# Fitting a nanobody to an acidic helical face of a Ppx/GppA phosphatase domain

This site posed a mixed chemical problem. It was mostly helical, with exposed carboxylates lying close to nonpolar side chains. Carboxylates are costly to strip of water unless they gain polar partners, while nonpolar patches call for a close fit. The target was a Ppx/GppA phosphatase domain-containing protein from Burkholderiales.

Target sequence: MSGERVFLRLGATATWLERDGDEDQGRSLALDVGSASTAQRFFRGDLPTPLELERAIDHVEDELMRAVAWTAGRSTLVADHPLVRALAQAEGPAGAVLTREVVEGLFQRLASGALGDPSALRGLPAGKEAAATLLILRELMHHLGFSQVVVAPPSPGAALP

Starting nanobody: QVQLVESGGGLVQAGGSLTLSCVASGRGASKFALGWFRQAPGKEREFVAAISGKGGETNYADSVKGRFTISRDDAKNTVYLQMNSLKPEETAVYYCAASLTGRRYTAEHRYLYWGQGTQVTVSS

All structures and outcomes here were computed rather than measured, so real binding may differ. Numbering is sequential along each chain, with no antibody scheme applied.

At the start, the binder's CDR3 made most of the contacts, reaching the target's Glu54, Asp58 and Glu61 as well as its Pro50, Phe107 and Ala111. CDR1 lay against the target's Leu115 and Gly116. Each round tested mutations on the incumbent, the best design so far.

## Round 1: histidine in place of Thr101, glutamine in place of His109

The call for this pair was that predicted binding went down. Thr101 had hydrogen-bonded to the target's Glu54, and His109 to its Glu61, His142 and His143. The variant could not be placed reliably, and neither mutation could be blamed alone. The starting design stayed.

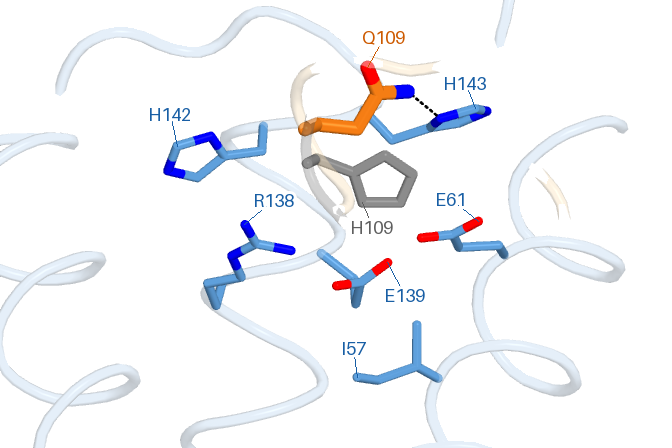
Glutamine in place of His109 near the target's Glu61, His142 and His143, with the old side chain gray, the new one orange and target residues blue. Dashes in these pictures mark polar contacts in a single prediction; a bond that most other predictions lack is treated as absent in the text.

## Round 2: tryptophan in place of Leu112

Versus the incumbent, this variant was predicted to be a far weaker binder. Leu112 had rested on the target's Phe107, with a backbone hydrogen bond to Gln108. Tryptophan gave no dependable pose, perhaps because its double ring was too bulky there, and was dropped.

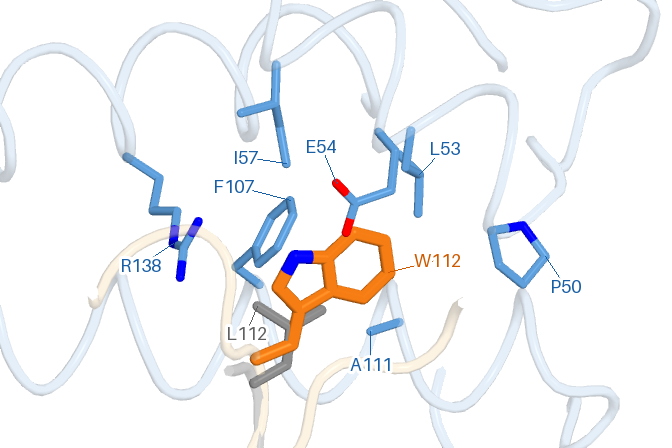
Tryptophan in place of Leu112 near the target's Ile57, Phe107, Ala111 and Arg138.

## Round 3: aspartate in place of Leu100

Once aspartate was in the sequence, expected affinity was much lower. Leu100 had nestled against the target's Pro50 and Ala111, and without it the complex became uncertain. A carboxylate probably suited neither that nonpolar patch nor the nearby target Glu54. Leucine stayed.

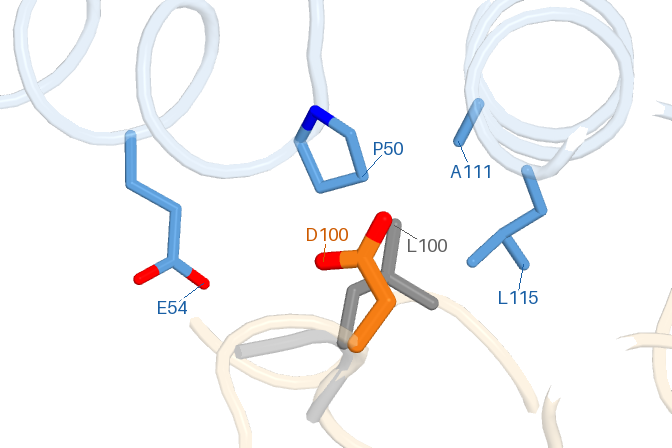
Aspartate in place of Leu100, overlaid on the earlier pose beside the target's Pro50, Glu54 and Ala111.

## Round 4: valine in place of Leu100

The model pointed to impaired binding. Valine still touched the target's Pro50 and gained a backbone hydrogen bond to Glu54, but it missed Ala111, and the binder's Tyr105 lost its hold on Glu54. Being nonpolar was apparently not enough without leucine's reach, so valine was set aside.

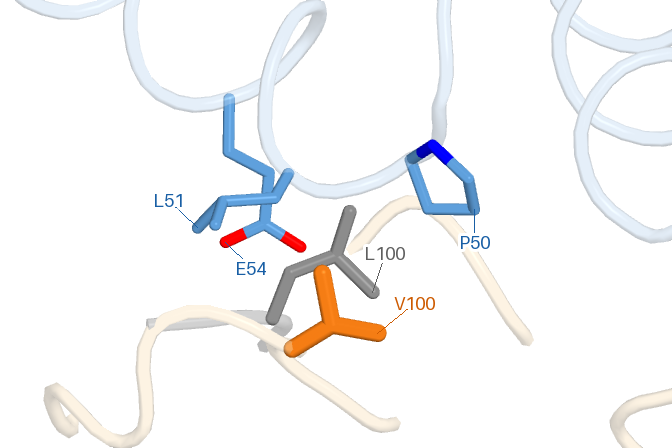
Valine in place of Leu100 near the target's Pro50, Leu51 and Glu54, with the old binder overlaid on the new pose.

## Round 5: asparagine in place of Leu112, leucine in place of Tyr113

In this variant, the modelled interaction was greatly weakened, and no convincing pose emerged. Asparagine offered an amide where leucine had met the target's Phe107, while leucine at 113 lacked the hydroxyl that tyrosine had offered the target's Ser112. Either could have been costly, and neither was kept.

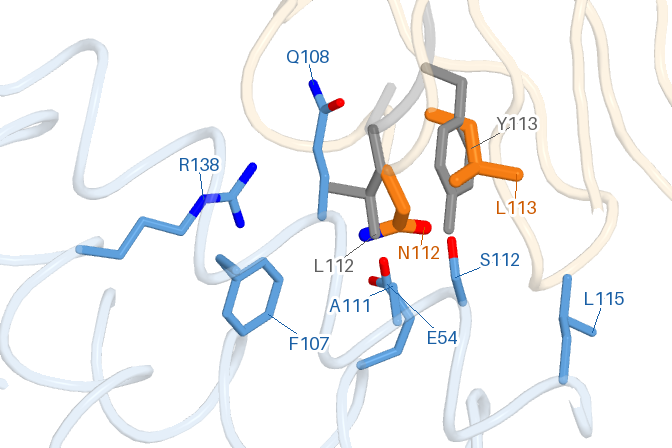
Asparagine in place of Leu112 and leucine in place of Tyr113 near the target's Phe107, Ser112 and Leu115.

## Round 6: tyrosine in place of Phe32, arginine in place of Leu112

The prediction here was a steep drop in binding. Phe32 had leaned on the target's Leu115, and Leu112 on its Phe107. Both nonpolar contacts were given more polar side chains, and arginine also brought positive charge near the target's Arg138. That may explain why no trustworthy pose was found. The incumbent held.

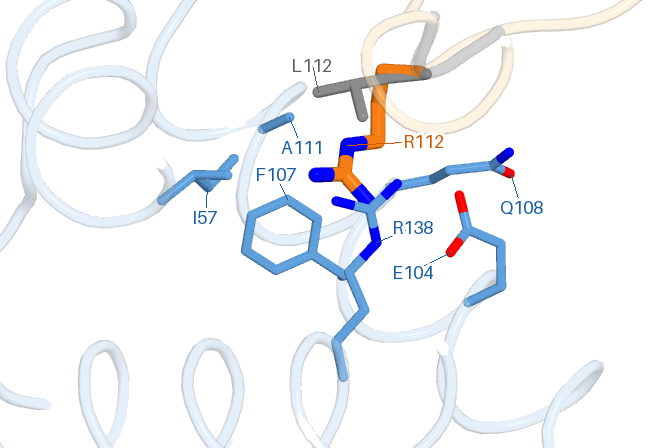
Arginine in place of Leu112, overlaid on the earlier pose near the target's Phe107 and Arg138.

## Round 7: phenylalanine in place of Leu100, lysine in place of Arg103

Next to the incumbent, this was probably about as good a binder, though in a shifted pose. Phenylalanine gave up the target's Pro50 and Ala111 and made a backbone hydrogen bond to Glu54. Lysine lay against the target's Asp58, which arginine had only grazed.

The binder's Arg104 gained a salt bridge to Glu61, while Tyr105 let go of Glu54 and Leu112 of Gln108. Gains and losses seemed to cancel, and the incumbent remained.

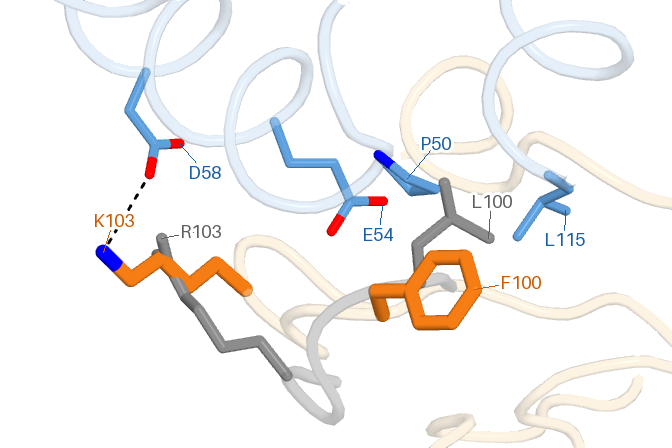
Phenylalanine in place of Leu100 and lysine in place of Arg103 near the target's Pro50, Glu54 and Asp58, with the old binder overlaid on the new pose.

## Round 8: valine in place of Arg27, phenylalanine in place of Leu112

With these two in the sequence, predicted affinity was higher. Valine still touched the target's Gly116, though without arginine's hydrogen bond to that backbone. Phenylalanine kept the contacts with the target's Phe107 and Gln108 and also reached Arg138. The gain could not be assigned to either mutation, and both were carried forward.

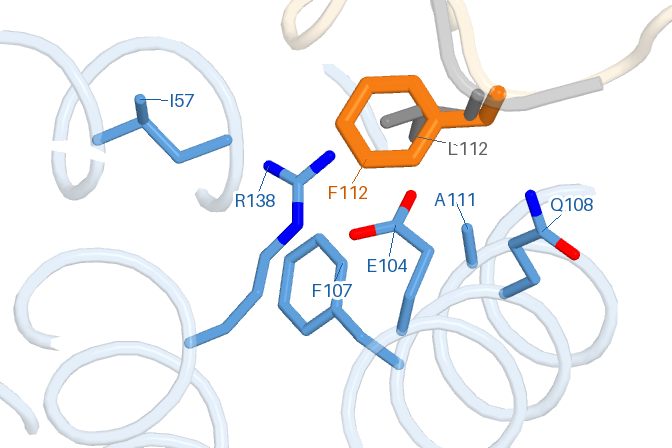
Phenylalanine in place of Leu112 near the target's Phe107, Gln108 and Arg138.

## Round 9: leucine in place of Phe32, arginine in place of Leu100

The computed result was severely impaired binding, with no credible pose. Phe32 had covered the target's Leu115, and Leu100 its Pro50, Leu53 and Ala111. A charge on that greasy patch was a plausible cause, echoing aspartate, but leucine at 32 may have contributed. Both were discarded.

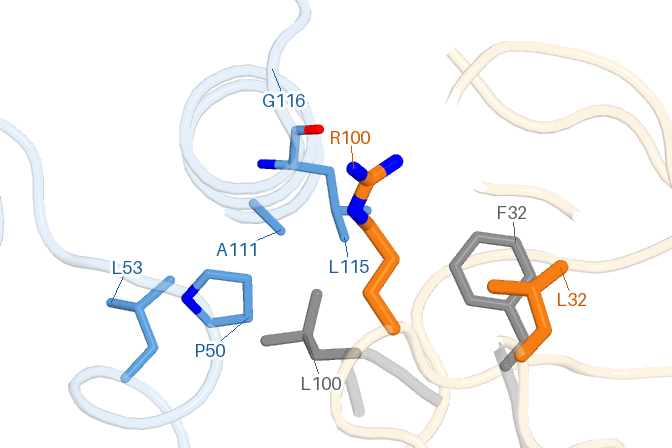
Leucine in place of Phe32 and arginine in place of Leu100, overlaid on the earlier pose near the target's Pro50, Leu53, Ala111 and Leu115.

## Round 10: leucine in place of Val27, glycine in place of Ser99

In this variant, the predicted interaction was strengthened. The mutated residues' own contacts explained little: leucine merely brushed the target's Leu115, and position 99 had no lasting contact before or after.

Elsewhere in CDR3, Gly102 gained a backbone hydrogen bond to the target's Glu54, and Arg104 formed a salt bridge with Asp58 and settled against Glu61. Leu100 left Ala111, and Thr101 lost Pro50 and a hydrogen bond to Glu54. Glycine may have let the loop rearrange, though it was not tested alone. This became the incumbent.

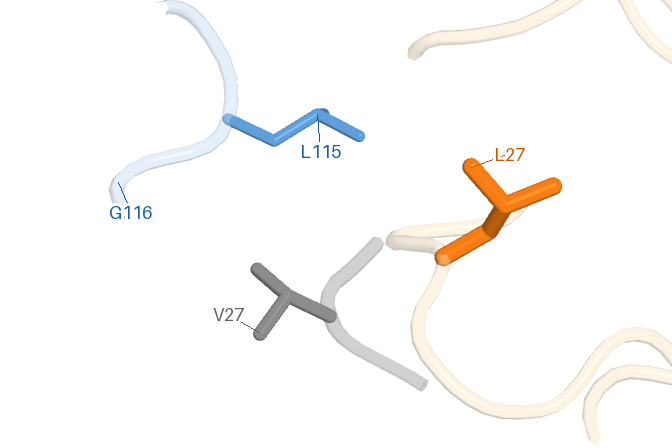
Leucine in place of Val27 near the target's Leu115 and Gly116.

## Round 11: asparagine in place of Thr101, histidine in place of Arg104

The call was that modelled binding fell sharply. Asparagine preserved threonine's backbone hydrogen bond to the target's Glu54. Arg104, however, had formed salt bridges with the target's Asp58, Glu61 and Asp62, and the shorter, mostly neutral histidine scarcely reached that cluster. Losing those bridges was the likelier cause, and the pair was rejected.

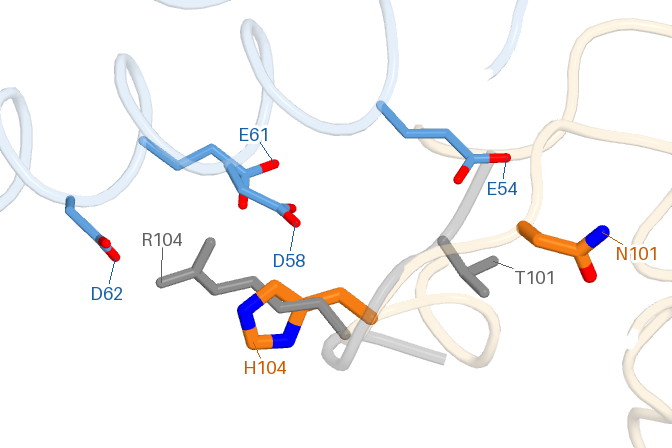
Asparagine in place of Thr101 and histidine in place of Arg104 near the target's Glu54, Asp58, Glu61 and Asp62.

## Round 12: proline in place of Gly102, tyrosine in place of Arg103

Against the incumbent, this was expected to be a much weaker binder. Proline, which has no backbone NH, lost glycine's hydrogen bond to the target's Glu54. Tyrosine lay on Glu54 instead of bridging to Asp58 and Asp62 as arginine had. The pose shifted, and the binder's Thr101 and Arg104 also lost acidic contacts. New packing elsewhere apparently could not compensate, so neither mutation stayed.

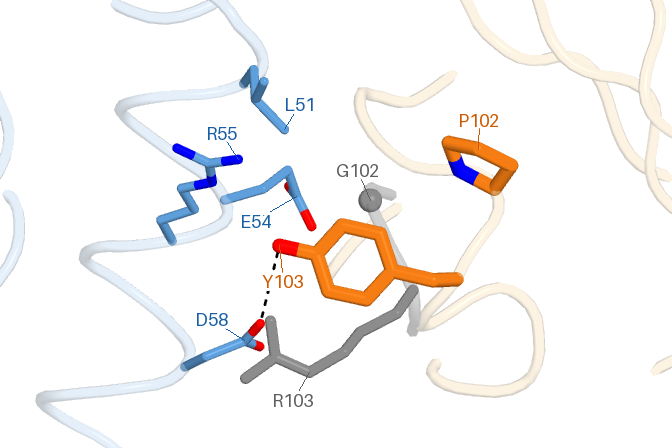
Proline in place of Gly102 and tyrosine in place of Arg103 near the target's Glu54 and Asp58, with the old binder overlaid on the new pose.

## Round 13: serine in place of Lys54, proline in place of Gly102

Once both were in, computed affinity was far lower and the pose unresolved. The binder's Lys54, in CDR2, had made no persistent contact, whereas Gly102 had bonded to the target's Glu54. Suspicion therefore fell on proline, shared with the previous round, although it was never isolated. The incumbent stood.

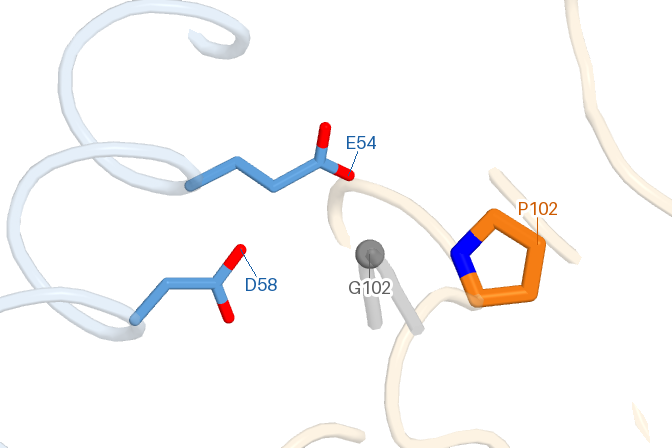
Proline in place of Gly102, overlaid on the earlier pose near the target's Glu54 and Asp58.

## Round 14: leucine in place of Phe112

The model indicated improved binding for this reversion. Leucine kept the packing on the target's Phe107 and the backbone hydrogen bond to Gln108, while giving up phenylalanine's contact with Ala111. The contacts did not explain the gain, though a smaller side chain may have fitted more easily, consistent with the tryptophan result. Leucine was kept, a reminder that the pair in round 8 had proved nothing about phenylalanine alone.

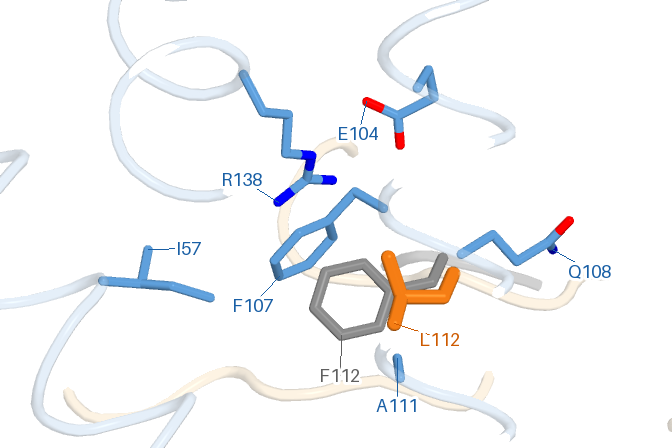
Leucine in place of Phe112 near the target's Phe107, Gln108 and Ala111.

## Round 15: methionine in place of Phe32, serine in place of Gly53

Here the interaction was predicted to be strengthened. Methionine took over phenylalanine's contact with the target's Leu115, and binder position 53 stayed out of steady contact. The binder's Leu27 came onto Gly116, and its Lys54 no longer sat near the target's like-charged Arg55, though Tyr113 lost contact with Gln108 and the Ser112 backbone. Reduced repulsion may have helped, but neither mutation could take sole credit. Both were adopted.

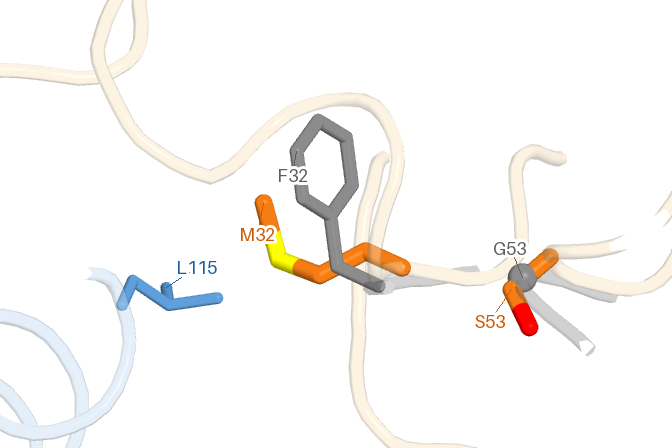
Methionine in place of Phe32 and serine in place of Gly53, shown with the target's Leu115.

## Round 16: leucine in place of Arg103, valine in place of Tyr113

The forecast was a large drop in binding. Leucine lay against the target's Leu51 and Glu54, forfeiting arginine's salt bridges to Asp58 and Asp62, and the binder's Arg104 lost Asp62 too. Valine made no regular contact where tyrosine had engaged the target's Ser112 and Leu115. Both losses probably mattered, and the incumbent was retained.

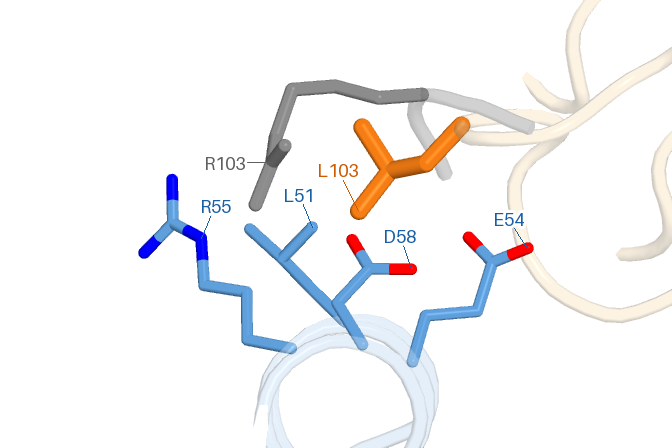
Leucine in place of Arg103 near the target's Leu51, Glu54 and Asp58, with the old binder overlaid on the new pose.

## The overall best design

The round 15 design finished best, with a confidently modelled interface and far better predicted binding than the start. It carried leucine in place of Arg27, methionine in place of Phe32, serine in place of Gly53 and glycine in place of Ser99.

Final nanobody: QVQLVESGGGLVQAGGSLTLSCVASGLGASKMALGWFRQAPGKEREFVAAISSKGGETNYADSVKGRFTISRDDAKNTVYLQMNSLKPEETAVYYCAAGLTGRRYTAEHRYLYWGQGTQVTVSS

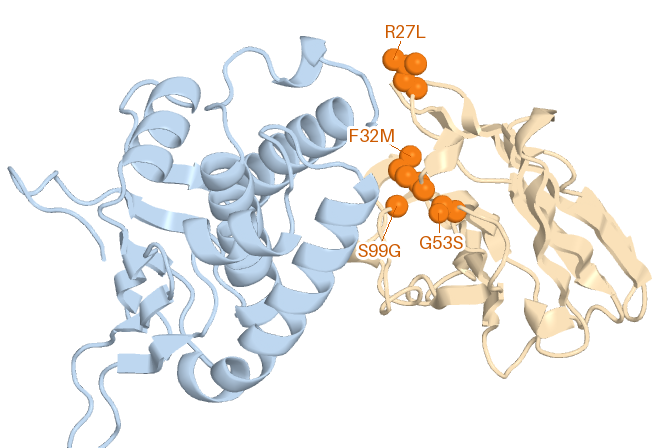
The whole final complex, with the target pale blue, the binder pale orange and side chains that differ from the start as orange spheres.

## What this target wanted

The predictions favored long, positive side chains at binder positions 103, 104 and 110, where arginines met the target's Asp58, Glu61 and Asp62. They also favored a loop that presented the backbone of Thr101 and Gly102 to the target's Glu54.

The nonpolar positions preferred moderate size: leucine at 100 against the target's Pro50 and Leu53, leucine at 112 near its Phe107 and Gln108, and, on paired evidence only, leucine at 27 and methionine at 32 against its Gly116 and Leu115. His109 and Tyr113 supplied both packing and hydrogen bonds, the former around the target's Glu139 and His142, the latter around its Ser112 and Leu115.

The clearest things to avoid were aspartate or valine at 100 and tryptophan at 112. Less certainly, since they came in pairs, the predictions disfavored arginine at 100, polar residues at 112, proline at 102, neutral residues at 103 or 104, and replacing His109 or Tyr113.